The target is a DUF4404 family protein from Psychrosphaera.

Target sequence: MEEFNMLPVELVDSLSKLHAELETSKDVDPQTLNQVRELDKQLHEMLKSNELKAEETMLSQLLALEAKFAAEHPTLERITRDVIDRLAMMGV

Starting minibinder sequence: SAEEELREALEELRRLIEELRAEGREFAEIPAEELEIILDNIEENVRSGSGVPIEVLIEAARALVGSARGHLEVVRQ

All structures and outcomes described here were computed, and none was confirmed by experiment.

## Candidate 1: F27Q

F27Q was predicted to render the binder far less potent at binding the target. In the starting sequence, Phe27 on the binder's second helix lay against target His19, Leu22, Glu23 and Leu33, with a backbone hydrogen bond to Glu23. With glutamine there, no reliable complex emerged. A polar amide was probably a poor substitute for an aromatic ring in this partly hydrophobic patch.

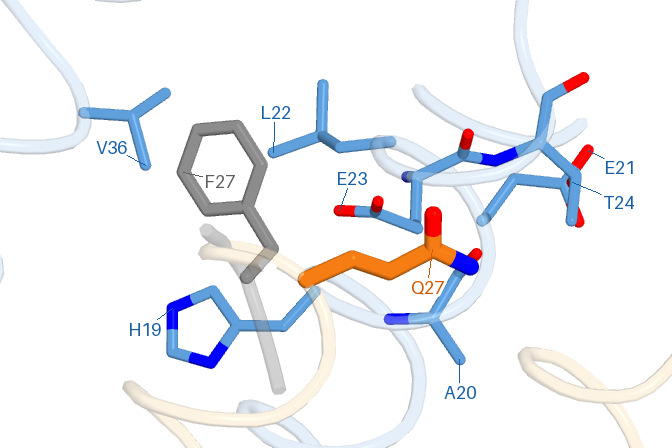
F27Q overlaid on the parent pose near target His19, Leu22 and Glu23, with the old side chain gray, the new one orange and target residues blue. Each close-up shows one of several predicted models, with close polar atoms joined by dashes; only those that persist from model to model count as bonds in the text.

## Candidate 2: E34T and N41Q

Adding E34T and N41Q to the second helix was expected to weaken binding. Binder Glu34 had touched target Val12 and Leu47, close to the like charge of Asp40. Threonine gave up Val12 and hydrogen-bonded to target His44, while binder Gln41 reached target Phe4. The binder also shifted, gaining salt bridges to target Lys41 and Lys48 but losing the one to Arg37, and its Phe27 left target Leu22. That rearrangement may have cost more than it returned.

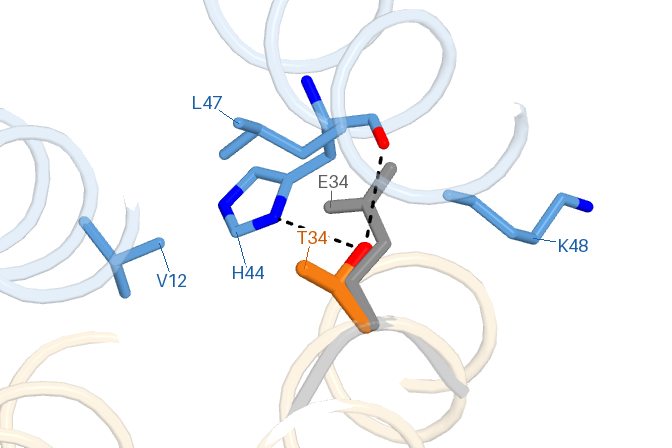
E34T near target Val12, His44 and Leu47, with the old binder overlaid on the new pose.

## Candidate 3: F27I and L64F

The variant with F27I and L64F was predicted to bind the target far worse. It could not be placed with confidence. Isoleucine kept binder position 27 hydrophobic but lacked the flat ring, while phenylalanine added bulk on the third helix, where Leu64 had met target Val9. Either change of shape could have spoiled the fit.

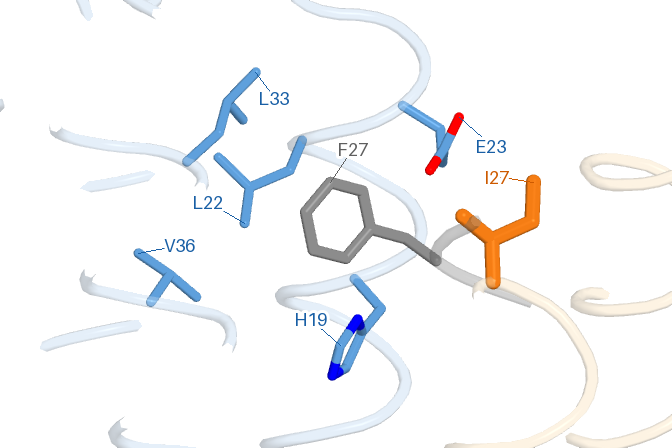
F27I beside target His19, Leu22, Glu23 and Leu33.

## Candidate 4: E59L

The computed effect of E59L was roughly neutral for binding. On the binder's third helix, glutamate and leucine both rested against target Met6, although binder Val56 lost its contact with target Phe4 in the variant. A more hydrophobic side chain apparently offered no net benefit here, and the parent sequence stayed as it was.

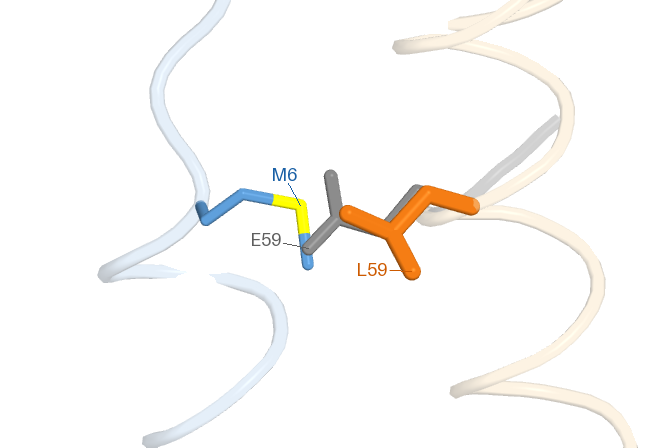
E59L beside target Met6.

## Candidate 5: N41K

With N41K, the modelled hold of the binder on the target tightened. Asn41, on the binder's second helix, had made no lasting contact. Lysine formed a salt bridge with target Glu2 and hydrogen bonds to the backbone of target Leu47 and Ser49, and binder Glu34 gained contact with target Leu15. The long, flexible side chain probably delivered its charged amine to partners beyond asparagine's reach. N41K entered the parent sequence.

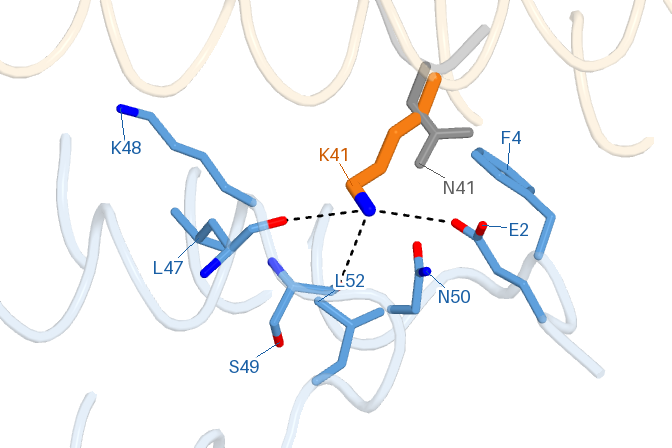
N41K among target Glu2, Leu47 and Ser49.

## Candidate 6: K41F, I42F and V52L

Together, K41F, I42F and V52L rendered the binder far less potent in the prediction. No dependable binding arrangement was found. Phenylalanine could not supply the polar bonds of binder Lys41, and the other edits enlarged binder Ile42 and the loop residue Val52, both neighbors of target Phe4. Lost bonds and crowding were each plausible causes.

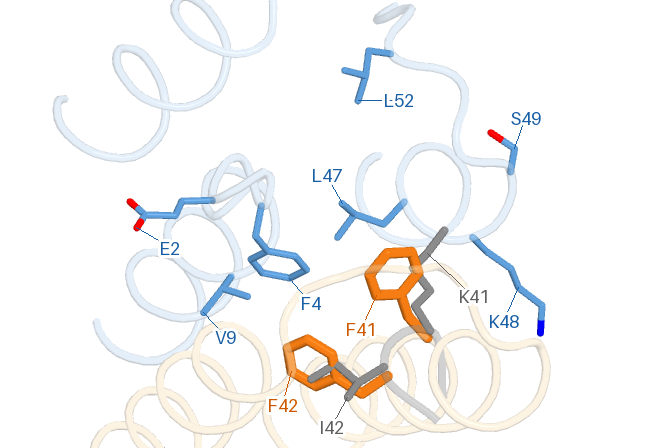
K41F and I42F near target Glu2, Phe4, Leu47 and Ser49.

## Candidate 7: K41R and A63G

Adding K41R and A63G was expected to make binding weaker. Arginine kept the hydrogen bond to the target's Leu47 backbone, but exchanged Glu2 and Ser49 for contacts with Phe4 and Asn50. Positive charge alone thus did not reproduce lysine's interactions. Glycine removed binder Ala63's glancing contact with target Met6 and Val9 and may also have destabilized the third helix.

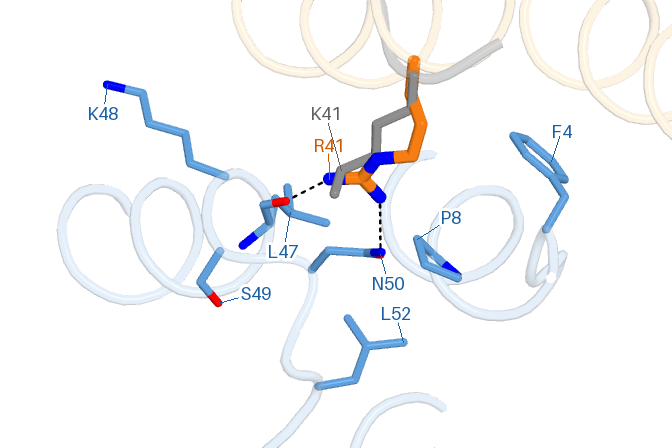
K41R near target Phe4, Leu47 and Asn50.

## Candidate 8: V56M, E59I and L64I

The variant carrying V56M, E59I and L64I was predicted to bind far worse. These third-helix positions had met target Phe4, Met6 and Val9, respectively, and the edited binder had no convincing placement. A longer methionine and the beta-branched isoleucines may have fitted this surface badly, but their effects could not be separated.

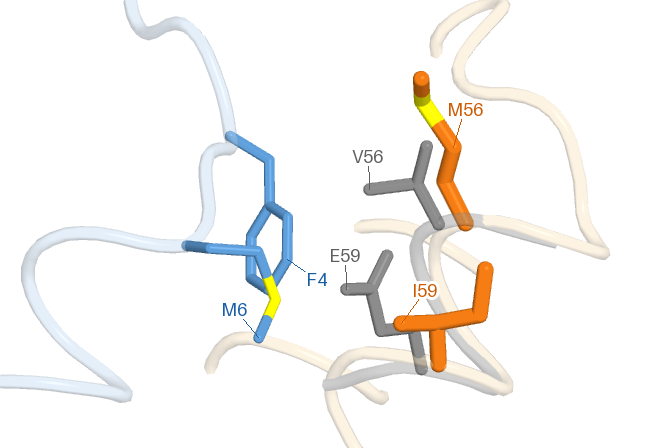
V56M and E59I overlaid on the parent pose beside target Phe4 and Met6.

## Candidate 9: F27K and E59L

The computed effect of F27K with E59L was strongly unfavorable for binding. The binder's position on the target became uncertain. Since E59L alone had been about neutral in the starting sequence, F27K was the likelier cause: it put a charge where an aromatic ring had covered target Leu22 and Leu33.

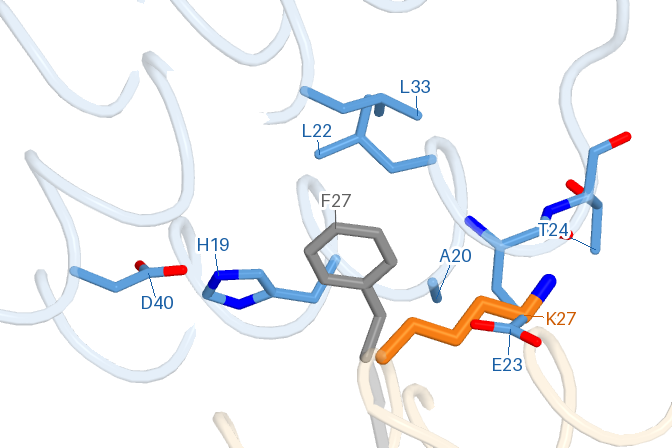
F27K overlaid on the parent pose near target His19, Leu22, Glu23 and Leu33.

## Candidate 10: R25Y, I30H and I42F

With R25Y, I30H and I42F, the binder's predicted hold loosened greatly. Its loop residue Arg25 had leaned on target Glu23, its Ile30 on target His19 and Asp40, and its Ile42 on target Phe4. Rigid rings may have been hard to accommodate at these sites, though no trustworthy structure emerged to show which mattered.

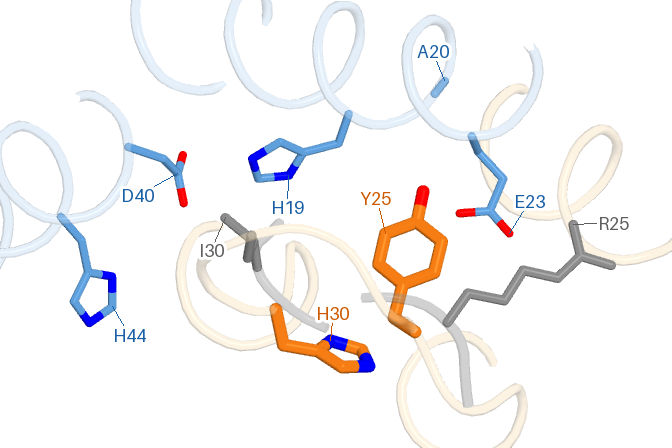
R25Y and I30H near target His19, Glu23 and Asp40.

## Candidate 11: R25H and I42R

R25H and I42R were predicted to render the binder far less potent. Again the complex was poorly defined. Histidine shortened the side chain next to target Glu23, and arginine replaced a compact hydrophobic neighbor of target Phe4 with a long, charged one. Large losses had now repeatedly accompanied edits of binder Ile42, which suggested a role for it without isolating one.

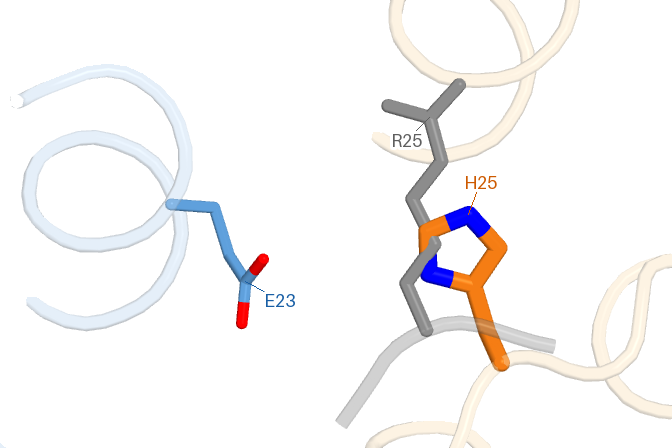
R25H beside target Glu23.

## Candidate 12: V74R

Adding V74R was expected to make little difference to binding. Near the end of the binder's third helix, arginine preserved valine's contact with target Ala20 and added a salt bridge to target Glu21. Charge pairs exposed to water often contribute little, which may have been the case here. The parent sequence kept valine.

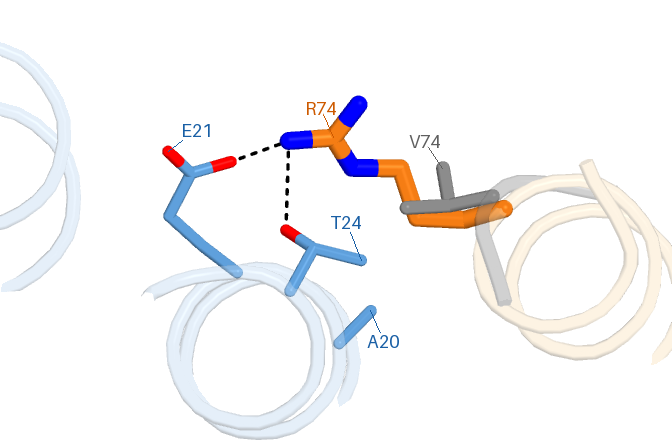
V74R beside target Ala20, Glu21 and Thr24.

## Candidate 13: F27M and L64F

The variant with F27M and L64F bound far worse in the prediction. It yielded no reliable bound structure. Flexible methionine may have failed to replace the broad ring face against target His19 and Leu22. However, L64F was present here as in candidate 3, so crowding at target Val9 could also have explained both results.

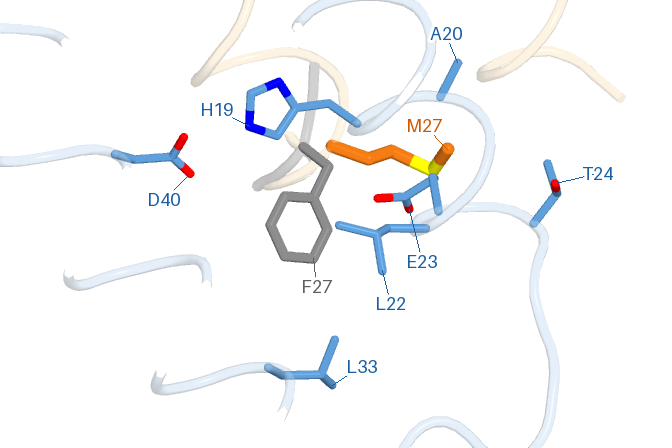
F27M overlaid on the parent pose near target His19, Leu22, Glu23 and Leu33.

## Candidate 14: K41Y

The computed effect of K41Y was unfavorable for binding. Tyrosine settled against target Phe4 but lost lysine's salt bridge to target Glu2 and its hydrogen bonds to the Leu47 and Ser49 backbone. A new salt bridge between binder Arg25 and target Glu23 did not make up the difference. This single edit suggested that lysine's polar bonds were worth more than aromatic packing at this position.

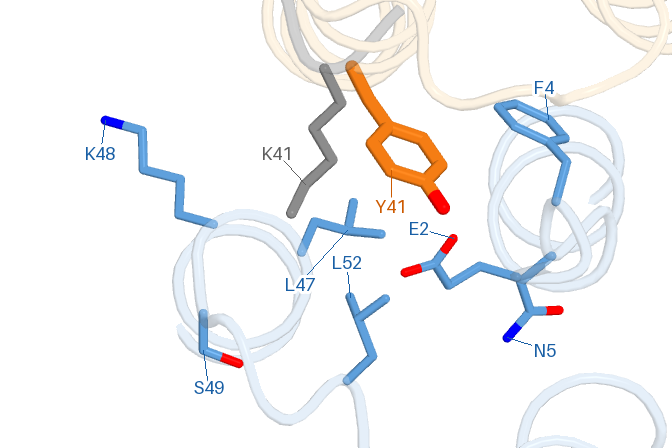
K41Y among target Glu2, Phe4, Leu47 and Ser49.

## Candidate 15: E33S, K41Q and V75Y

With E33S, K41Q and V75Y, the modelled hold on the target loosened. Serine only grazed target His44, on which binder Glu33 had rested. Glutamine lost lysine's polar bonds and merely brushed target Phe4, Leu47 and Asn50. Binder Tyr75 kept contact with target Glu23 but not Ala20. Losing Lys41 probably contributed, though the other edits may have too.

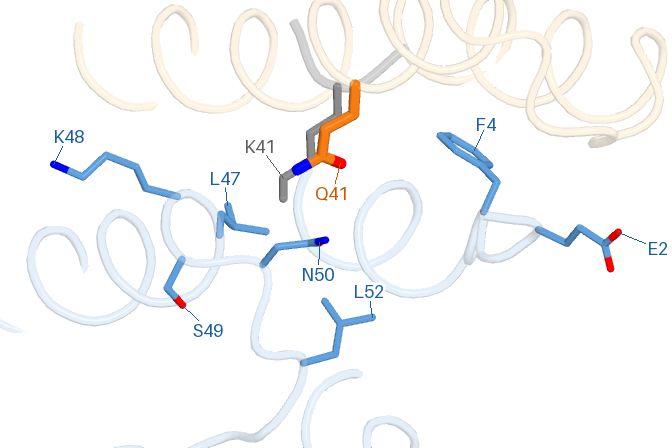
K41Q near target Glu2, Phe4, Leu47 and Asn50.

## Candidate 16: E34V and H71F

E34V and H71F were predicted to render the binder more potent. Valine removed a negative charge near target Asp40 and sat among hydrophobic target Val12, Leu47 and Leu52. On the third helix, phenylalanine gave up histidine's hydrogen bonds to target Ser16 but stayed against His19 and Ala20. Binder Phe27 gained target Val36, and binder Ile30 gained target Leu43 and His44, while some other packing was lost.

Less repulsion and a better hydrophobic match offered a plausible explanation. Threonine had also removed the charge in candidate 2, but it was polar and came with a different companion edit. Neither E34V nor H71F was tested alone, and both joined the parent sequence.

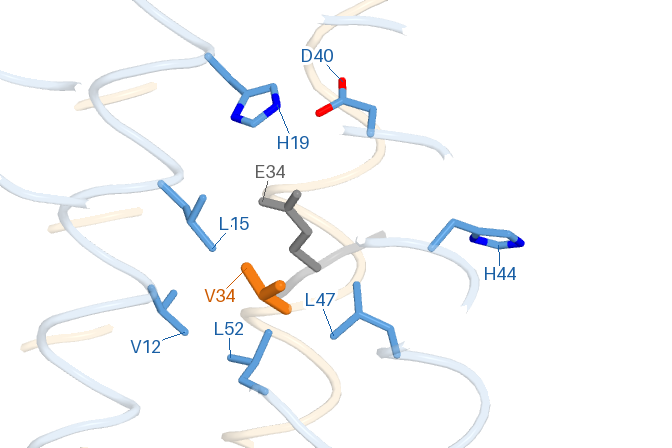
E34V among target Val12, Asp40, Leu47 and Leu52.

## Candidate 17: E26T

Adding E26T was expected to make binding weaker. Glu26, at the start of the binder's second helix, had formed a salt bridge with target Arg37, whereas threonine made only a backbone hydrogen bond to target Glu23. The contacts just gained by binder Phe27 and Ile30 also disappeared. The charge pair may have helped to seat this end of the helix.

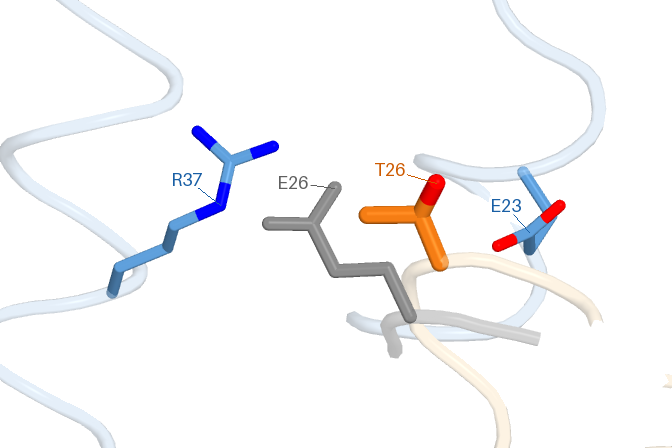
E26T near target Glu23 and Arg37.

## Candidate 18: P31T, V52T and V74R

The variant with P31T, V52T and V74R was predicted to bind the target better. Binder Thr31 kept proline's contact with target Ser16 and hydrogen-bonded to His19. In the binder's loop, Thr52 stayed against target Phe4 and added a hydrogen bond to its backbone. Binder Arg74 touched target Ala20, paired with Glu21 and hydrogen-bonded to Thr24.

Since V74R alone had been about neutral in an earlier parent sequence, the gain may have come from the threonines or from the combination. Replacing proline could also have steadied the second helix. All three edits were kept.

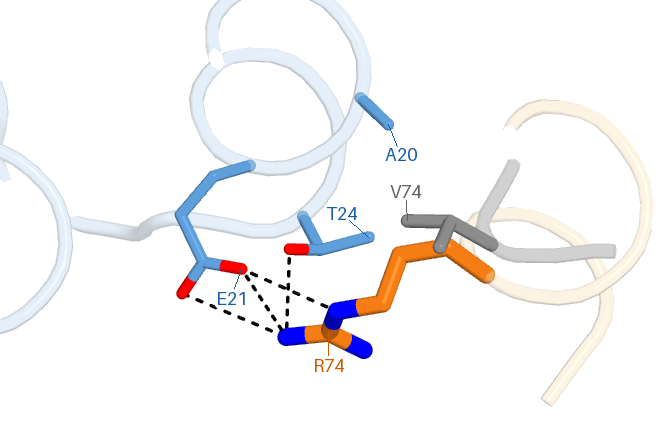
V74R with target Ala20, Glu21 and Thr24.

## What the predictions favored

Candidate 18 was the best overall, with far better predicted binding than the starting sequence. It carried P31T, E34V, N41K, V52T, H71F and V74R.

Final sequence: SAEEELREALEELRRLIEELRAEGREFAEITAEVLEIILDKIEENVRSGSGTPIEVLIEAARALVGSARGFLERVRQ

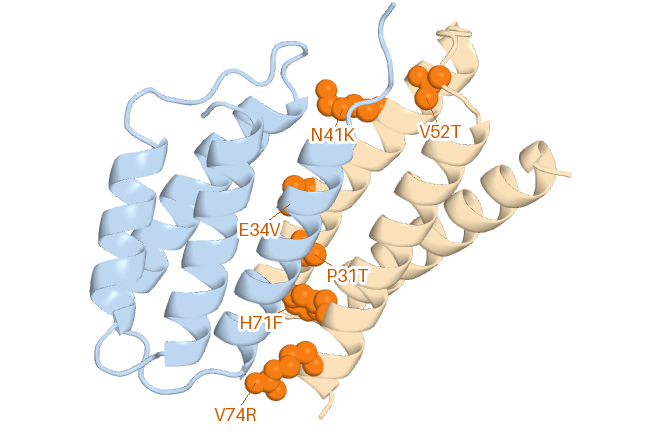
The whole final complex, with the target pale blue, the binder pale orange and side chains that differ from the start as orange spheres.

The predictions favored close hydrophobic packing along the binder's second and third helices. Binder Phe27 covered the patch around target His19, Leu22 and Leu33, while binder Val34, Leu35 and Ile38 gathered at target Val12. Aliphatic side chains at binder positions 42, 56, 57, 60 and 64 met target Phe4, Met6 and Val9.

Among polar residues, single edits supported lysine at binder position 41 and glutamate at 26, opposite target Arg37. In the final complex, the lysine retained its hydrogen bonds to the target's Leu47 and Ser49 backbone, though not its salt bridge. Binder Val34, Phe71, Thr31, Thr52 and Arg74 were favored only in combinations.

The predictions argued against replacing binder Phe27, particularly with a polar or charged residue, and against giving up Lys41 or Glu26. Less certainly, because those edits never came alone, they also disfavored reshaping binder Ile42 and Leu64, whose existing aliphatic side chains appeared to suit this target.